# Side-chain swaps in an antibody Fv against L-rhamnose mutarotase

The target is L-rhamnose mutarotase from *Bacteroides thetaiotaomicron*. Its site combines a helical stretch, neighbouring loops and several strand residues.

Target sequence: MKREAFKMYLKPGYEAEYEKRHAAIWPELKALLSKNGVSDYSIYWDKETNILFAFQKTEGEGGSQDLGNTEIVQKWWDYMADIMEVNPDNSPVSIPLPEVFHMD

Starting Fv: VH: QVQLVQSGAEVKKPGSSVKVSCKASGYKFKFKLISWVRQAPGQGLEYLGYILPYSDKLNYNDKFKGRVTITADKSTSTAYMELSSLRSEDTAVYYCARMDFNSGSGNLDVWGQGTMVTVSS VL: DVVMTQSPLSLPVTLGQPASISCRSSQSVLLPEDNNQLYWFQQRPGQSPRRLIYKASNRDSGVPDRFSGSGSGTDFTLKISRVEAEDVGVYYCMQGLQTPFTFGQGTKLEIK

A model of the two together, with the target as the first chain:
């Protein structure tokens, strides 16, 4: 079980919409994430910078951002692309963050 | 293994059109972008556009305004680039190349072998 | 459009010696957190281009460790620590920040 963290970039003015969409996260997407070993997935918004800080636990080689070879994740990315900074395939621009401290 | 295999060389007259194919194998075709890039003889590389086969999301280089059409056939895992109203300066090798942002390293990670298109009267 | 300028355009090198190729963009290609949308390609004579370096400094799988990329923002360098005969070809930088994606003019590396 690995702990992973990364940043994503929200477009200005869309913090409430971002929260609303995640509160109604598609059950199929949630199930896919769990099935592929993603758990303890939290996303924090930094109001000053408009950056989203994501934290998750993963089993195996990849995290939530590596599931783009599925129709459901691609549909979710398409749905979220209007309020986030995205790559040409609508995947979120994301930056992995190294862990510098952990305490059980 | 990931491969992009392109159709054979073409000789065309000015004013006609050419359609180049790019057949992908070794990965899930519909979820990764295919770009088209050309290289005139002895010259550098020039971007034409891309397609995401899943949604038909497209981008075209405005330099070619209206002359380039990029399509994808998910059932055959094949992308196409059509260039119309051909001119002698369109003589080039045309490449397809993959972009993989969602599980990969980004731009133009795998290239086809190239298709020579010669435009002469 | 972002203009990519390479130097030198012609690079004769003695076998076993280092080589360095510069690439400058007309505007920053940096996304936040050192995410430079800058790529390096090698085109050997008669072949398709092959990606060597992605996001300025990351070597692709199978690329020898004598190749390295560095730089940020607008100024980038590709280095070959010890040139081998198989390194002959043309090297291109490319920005992937915004469309149209644009390439440098190319640097022709030759063994002298």
């Amino acid at each position: 079980m690995k702990r992973e963290a990364f940043k994503m970039y929200l477009k200005p003015g869309y913090e409430a919409e971002y929260e609303k969409r995640h509160a109604a996260i598609w059950p199929e997407l949630k199930a896919l994430l769990s099935k592929n070993g993603v758990s303890d997935y939290s996303i924090y918004w930094d109001k000053e910078t408009n950056i989203l800080f994501a934290f998750q636990k993963t089993e195996g080689e990849g995290g939530s951002q590596d599931l783009g070879n599925t129709e459901i994740v691609q549909k979710w990315w398409d749905y979220m692309a209007d309020i986030m900074e995205v790559n040409p395939d609508n995947s979120p621009v994301s930056i992995p963050l190294p862990e510098v401290f952990h305490m059980d | 293994q990931v491969q992009l295999v392109q159709s054979g060389a073409e000789v065309k007259k000015p004013g006609s059109s050419v359609k180049v194919s790019c057949k992908a194998s070794g990965y899930k075709f519909k979820f990764k972008l295919i770009s088209w890039v050309r290289q005139a003889p002895g010259q550098g590389l020039e971007y034409l556009g891309y397609i995401l086969p899943y949604s038909d999301k497209l981008n075209y280089n405005d330099k070619f305004k209206g002359r380039v059409t990029i399509t994808a056939d998910k059932s055959t895992s094949t992308a196409y680039m059509e260039l119309s109203s051909l001119r002698s300066e369109d003589t080039a090798v045309y490449y397809c190349a993959r972009m993989d942002f969602n599980s990969g390293s980004g731009n133009l990670d795998v290239w086809g072998q190239g298709t020579m298109v010669t435009v002469s009267s | 459009d972002v203009v990519m300028t390479q130097s030198p355009l012609s690079l004769p090198v003695t076998l076993g010696q280092p080589a360095s190729i510069s690439c400058r963009s007309s505007q920053s290609v940096l996304l936040p957190e050192d995410n430079n949308q800058l790529y390096w390609f090698q085109q050997r004579p008669g072949q398709s281009p092959r990606r060597l370096i992605y996001k300025a400094s990351n070597r692709d799988s199978g690329v020898p460790d004598r190749f390295s990329g560095s730089g940020s923002g607008t100024d980038f360098t590709l280095k070959i620590s010890r040139v081998e005969a198989e390194d002959v070809g043309v090297y291109y930088c490319m920005q992937g920040l915004q469309t149209p994606f644009t390439f440098g003019q190319g640097t022709k590396l030759e063994i002298k």

All structures and binding effects described here are computed predictions; none is measured. Binder residues carry the prefix HC (heavy chain) or LC (light chain), and unprefixed residues are the target's. Numbering is sequential along each chain. Each mutant is made from, and compared with, the running best, initially the starting Fv.

## HC Asn102Ser

HC Asn102, in CDR-H3, rests against Gly68 and Trp77. With serine, predicted binding is about the same, and the swap is not kept. The shorter side chain only grazes Gln65 and Asp89, suggesting that the original packing is dispensable.

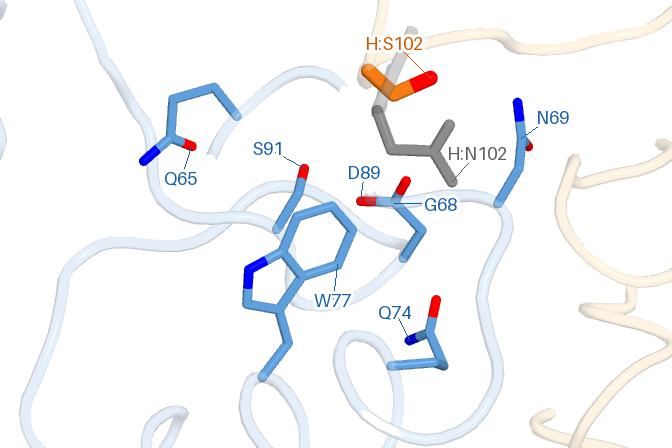
HC Asn102Ser near Gly68 and Trp77, with the old side chain gray, the new one orange and target residues blue. Throughout, dashed lines are the polar contacts of just the one model drawn; a bond that most other predictions lack is treated as absent in the text.

## HC Leu33His

Histidine replaces a CDR-H1 leucine that lies against Pro88 and Asp89. The predicted effect is strongly negative. No reliable pose emerges, but a polar ring may suit the proline surface less well than an aliphatic group.

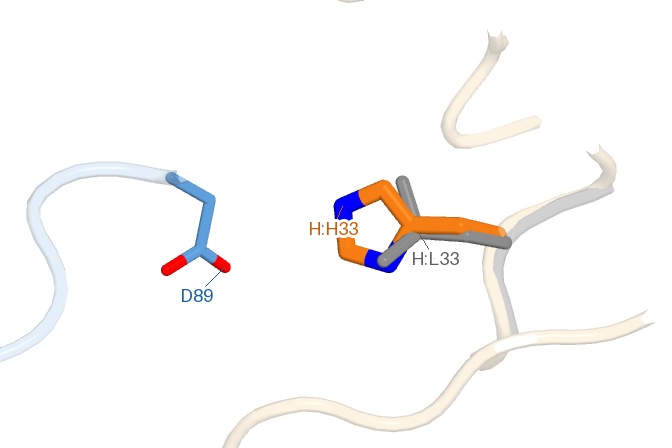
HC Leu33His beside Asp89, with the old binder overlaid on the new pose.

## LC Glu33Val

LC Glu33, in CDR-L1, forms a salt bridge with Lys7 and touches Ile95. Valine leaves predicted affinity essentially unchanged and is not adopted. It meets Ile51 while its backbone hydrogen-bonds to Tyr9, perhaps offsetting the lost charge pair.

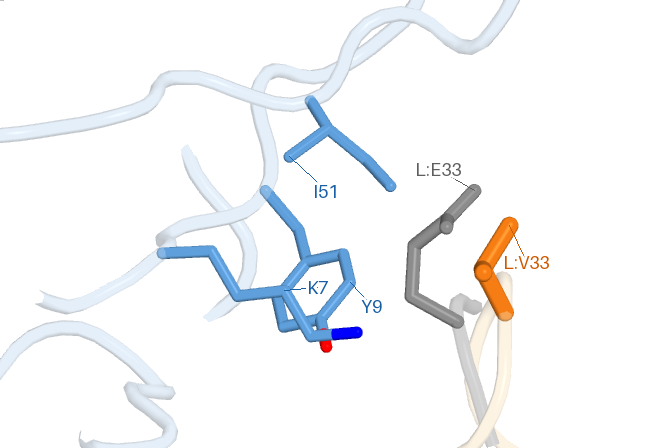
LC Glu33Val among Lys7, Tyr9 and Ile51, with the old binder superimposed.

## HC Phe101Leu

HC Phe101, in CDR-H3, lies across Asn87, Pro88 and Asp89. The leucine mutant is far less likely to bind, by the model, and cannot be placed with confidence. This target loop may need a broad aromatic face as well as hydrophobicity.

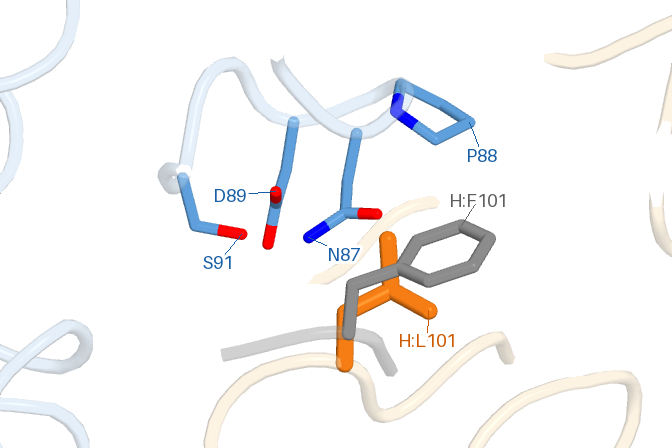
HC Phe101Leu beside Asn87, Pro88 and Asp89.

## HC Lys32His

HC Lys32, in CDR-H1, hydrogen-bonds to Asn69. Swapping it for histidine is expected to reduce affinity. The pose is uncertain, though the shorter, stiffer side chain plausibly cannot reproduce that bond.

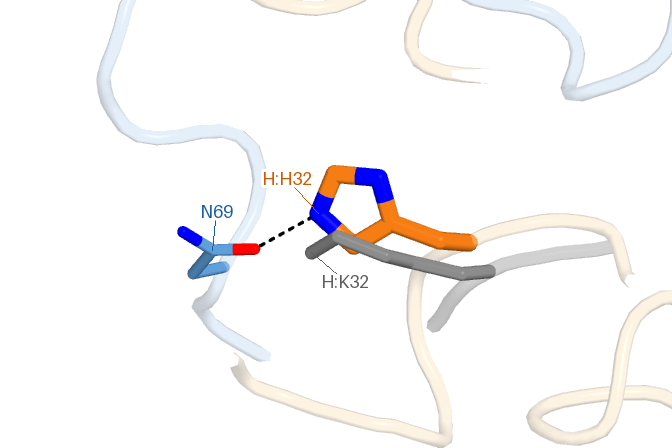
HC Lys32His beside Asn69.

## HC Lys32Ser

Serine now replaces the same partner of Asn69. Predicted binding is weaker. Serine makes no lasting contact, and the salt bridge from HC Lys30 to Glu71 also disappears. Although HC Asn102 picks up a bond to Asn69, both swaps suggest that lysine's reach or charge matters.

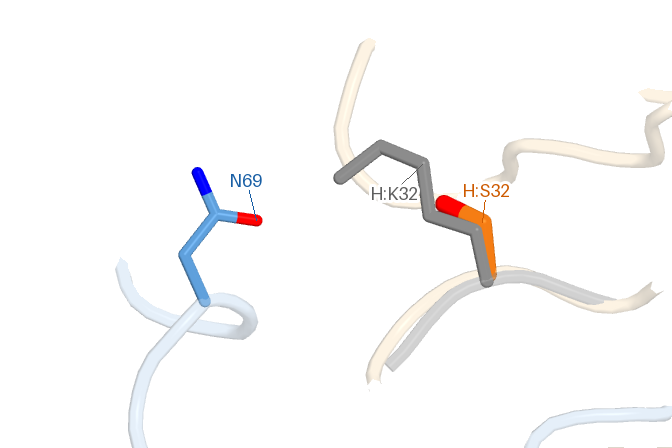
HC Lys32Ser beside Asn69.

## HC Tyr54Leu

HC Tyr54, in CDR-H2, leans on the helix at Glu71 and Gln74. The predicted effect of leucine is neutral, so tyrosine stays. Leucine touches the same residues, implying that this packing does not require a ring.

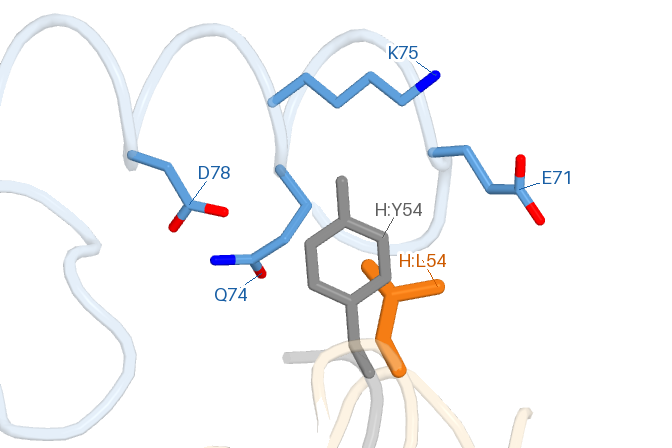
HC Tyr54Leu near Glu71 and Gln74.

## HC Lys57Tyr

HC Lys57, in CDR-H2, hydrogen-bonds to Asn90 and the Pro88 backbone. With tyrosine, predicted affinity is much lower. The model finds no dependable pose; a rigid ring probably cannot mimic a flexible amine reaching toward the loop.

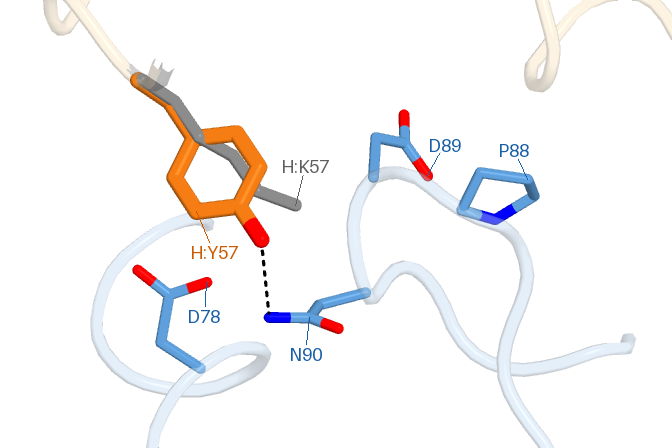
HC Lys57Tyr near Pro88 and Asn90, with the old binder superimposed.

## HC Phe31Lys

HC Phe31, in CDR-H1, covers Asn69, Thr70, Glu71 and Gln74. Lysine makes little difference to predicted binding and is set aside. The pose shifts, pairing HC Lys31 with Asp66 and HC Lys28 with Glu61. These salt bridges may compensate for interactions lost at Asn69 and Glu71.

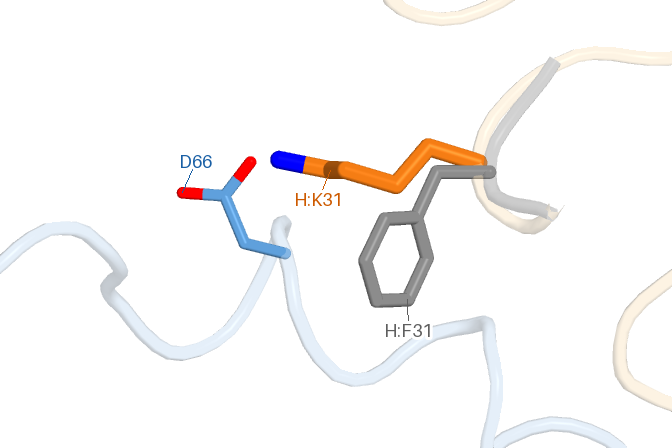
HC Phe31Lys beside Asp66, with the old binder superimposed.

## LC Glu33Asp

This swap shortens the acidic side chain that pairs with Lys7 and touches Ile95. The predicted effect is slightly positive, and the mutant becomes the running best. Aspartate keeps those contacts, while LC Leu31 gains Val93 and HC Lys28 loses its bond to the Asn69 backbone. The contacts do not clearly explain the gain.

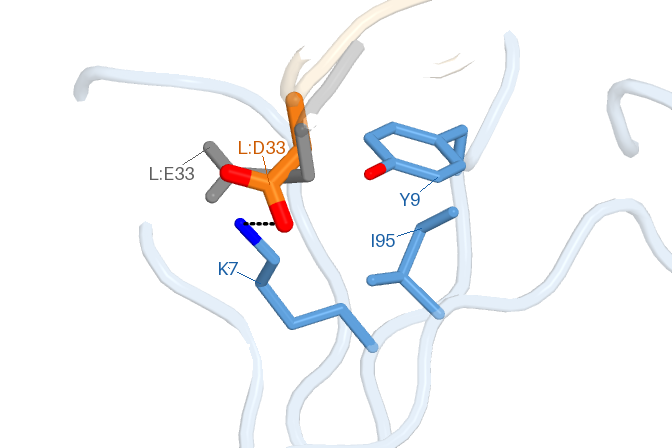
LC Glu33Asp among Lys7, Tyr9 and Ile95.

## HC Gly106Lys

HC Gly106, in CDR-H3, has no persistent contact with the target. Lysine here is expected to reduce affinity sharply. With no trustworthy pose, contacts offer no explanation; the binder's loop may need glycine's small size or backbone freedom.

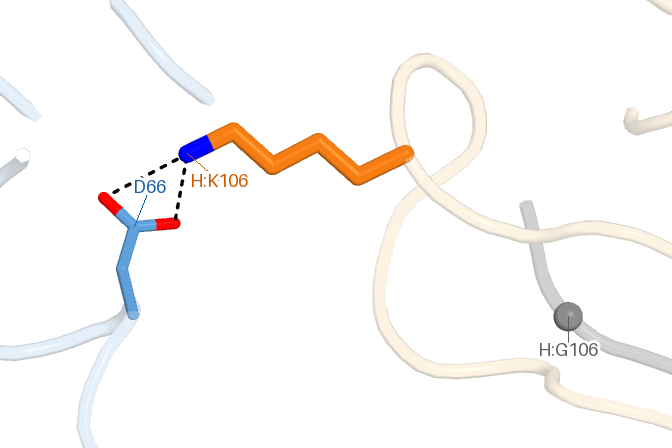
HC Gly106Lys near Asp66, with the old binder superimposed.

## LC Pro32Tyr

LC Pro32, in CDR-L1, sits against Tyr9. Predicted binding is stronger with tyrosine, which is carried forward. The new ring retains Tyr9 and extends to Glu85, although LC Asp33 loses its packing against Lys7. Wider coverage of the target is the likely benefit.

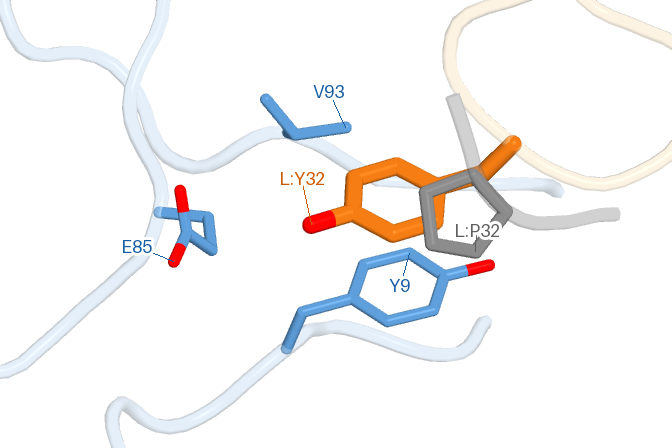
LC Pro32Tyr among Tyr9, Glu85 and Val93.

## LC Asp33Glu

LC Asp33 now pairs with Lys7 and hydrogen-bonds to Tyr9. Restoring glutamate leaves predicted affinity level, so aspartate remains. Glutamate keeps the Lys7 salt bridge and rests against Tyr9, suggesting that either length fits.

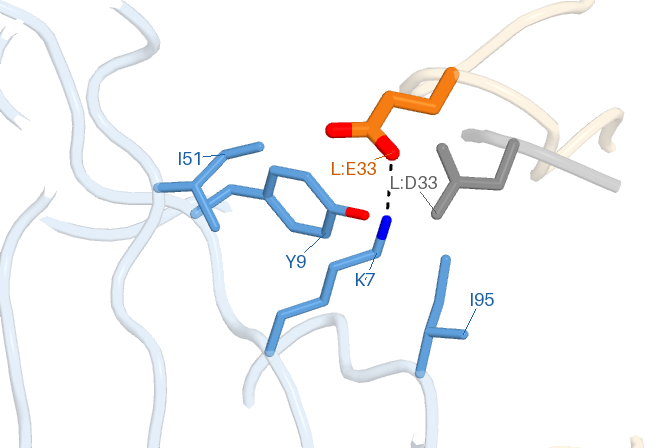
LC Asp33Glu near Lys7 and Tyr9.

## HC Ser103Arg

HC Ser103, in CDR-H3, lacks a stable target partner. The arginine mutant is about as likely to bind, by the model, and is not retained. It forms a salt bridge with Asp66, but this may be cancelled out as HC Lys32 loses its bond to Asn69 and HC Phe101 its contact with Asp89.

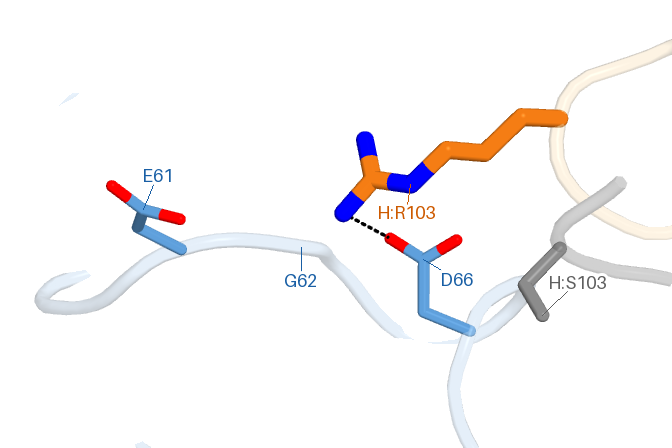
HC Ser103Arg near Glu61, Gly62 and Asp66.

## HC Leu52Phe

HC Leu52, in CDR-H2, touches Asp89. Phenylalanine is expected to enhance affinity and joins the running best. Its larger ring reaches Gln74 while keeping Asp89. Spanning helix and loop apparently outweighs the loss of the hydrogen bond from HC Lys57 to Asn90.

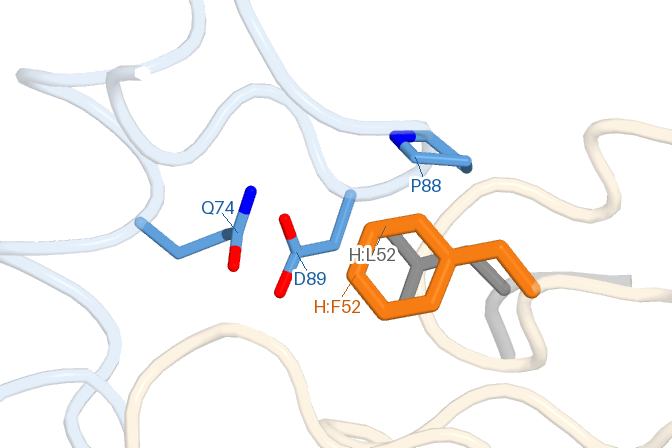
HC Leu52Phe among Gln74, Pro88 and Asp89.

## HC Tyr54His

In the running best, HC Tyr54 rests on Gln74. The predicted effect of histidine is negative. It keeps Gln74 and adds a hydrogen bond to Asp78, so local contacts do not explain the decline. Since leucine is tolerated in the starting Fv, a more hydrophobic side chain may be preferred.

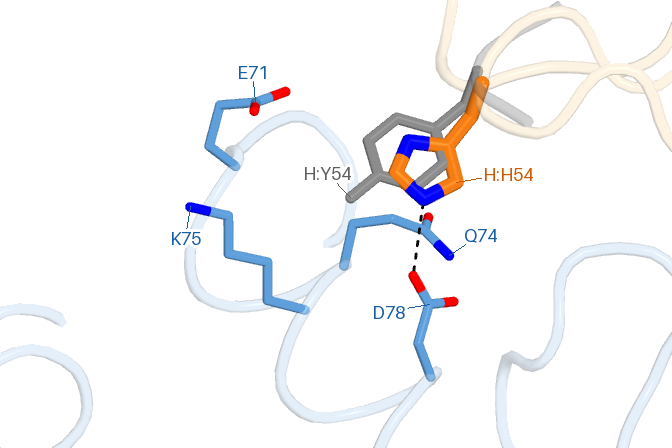
HC Tyr54His near Gln74 and Asp78.

## LC Asp33Glu alongside HC Phe52

With HC Phe52 present, glutamate again replaces the aspartate that engages Lys7 and Tyr9. Predicted binding hardly moves, and aspartate stays. The salt bridge survives without the Tyr9 hydrogen bond, which therefore seems to contribute little.

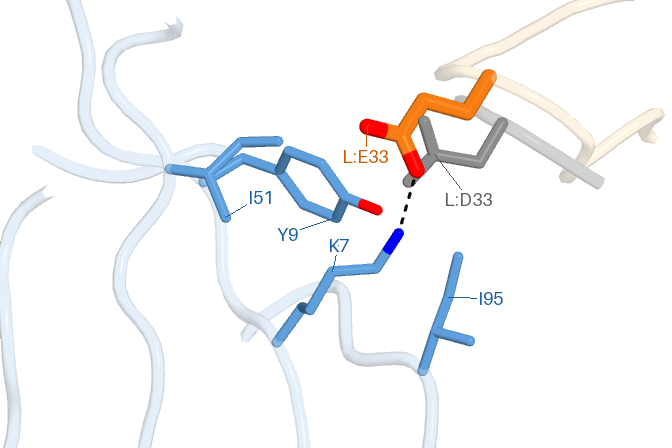
LC Asp33Glu among Lys7, Tyr9, Ile51 and Ile95.

## HC Ser103Tyr

HC Ser103 now just brushes Asp66. Predicted affinity is similar with tyrosine, and the running best stands. The ring meets Phe6, Ser64, Gln65 and Ser94, but HC Phe101 loses Asp89 and HC Asn102 loses Trp77. As with arginine, new contacts appear to come at the expense of existing ones.

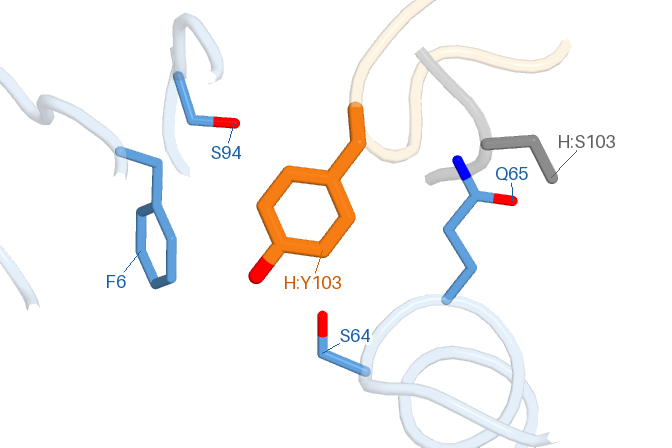
HC Ser103Tyr among Phe6, Ser64, Gln65 and Ser94, with the old binder superimposed.

## LC Asp33Leu

Leucine replaces the aspartate that pairs with Lys7 and bonds to Tyr9. Predicted binding is slightly weaker. Leucine touches Lys7 without either polar interaction, and LC Tyr32 loses Glu85. Given valine's earlier neutral result, lost charge alone is unlikely to be the reason.

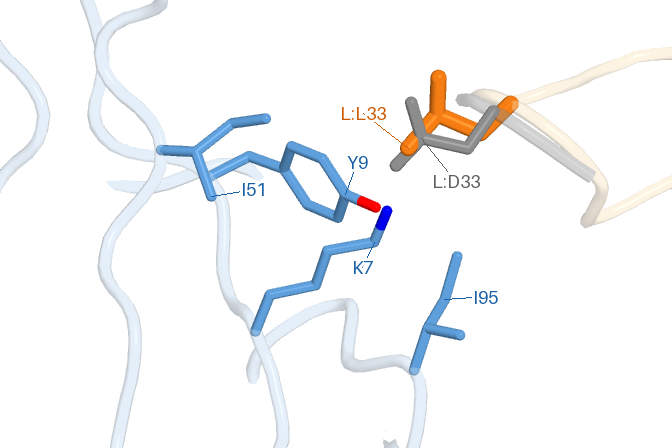
LC Asp33Leu near Lys7 and Tyr9.

## LC Glu33Asp, LC Pro32Tyr and HC Leu52Phe together

The overall best design carries these three swaps. Its predicted binding is far stronger than that of the starting Fv, with moderate confidence in the modelled interface.

Final Fv: VH: QVQLVQSGAEVKKPGSSVKVSCKASGYKFKFKLISWVRQAPGQGLEYLGYIFPYSDKLNYNDKFKGRVTITADKSTSTAYMELSSLRSEDTAVYYCARMDFNSGSGNLDVWGQGTMVTVSS VL: DVVMTQSPLSLPVTLGQPASISCRSSQSVLLYDDNNQLYWFQQRPGQSPRRLIYKASNRDSGVPDRFSGSGSGTDFTLKISRVEAEDVGVYYCMQGLQTPFTFGQGTKLEIK

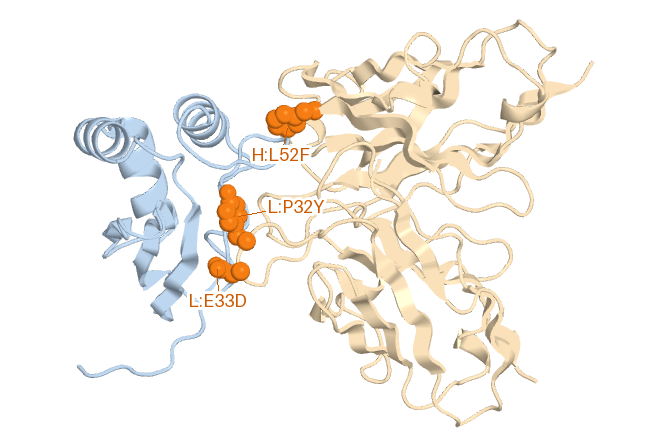
The final complex, with the target pale blue, the binder pale orange and side chains that differ from the start as orange spheres.

## What the target wants from a binder

The predictions favor a close fit around the loop from Asn87 to Asp89: aliphatic HC Leu33 and aromatic HC Phe101 for packing, and flexible HC Lys57 to donate a hydrogen bond to the Pro88 backbone. Asn69 appears best served by a long donor, HC Lys32. The clearest predicted gains come from aromatic rings that keep an existing contact and reach another, with HC Phe52 spanning Asp89 and Gln74, and LC Tyr32 spanning Tyr9 and Glu85.

Other positions allow more choice. Aspartate has at most a slight advantage over glutamate at LC position 33, opposite Lys7, and HC position 54 accepts tyrosine or leucine. Larger residues at HC position 103 add contacts without a predicted gain.

The predictions argue against histidine at HC positions 32, 33 and 54, serine in place of HC Lys32 and, mildly, leucine in place of LC Asp33. They strongly disfavor trimming HC Phe101 to leucine, exchanging HC Lys57 for tyrosine, or putting lysine at HC Gly106, even though that glycine makes no steady contact with the target.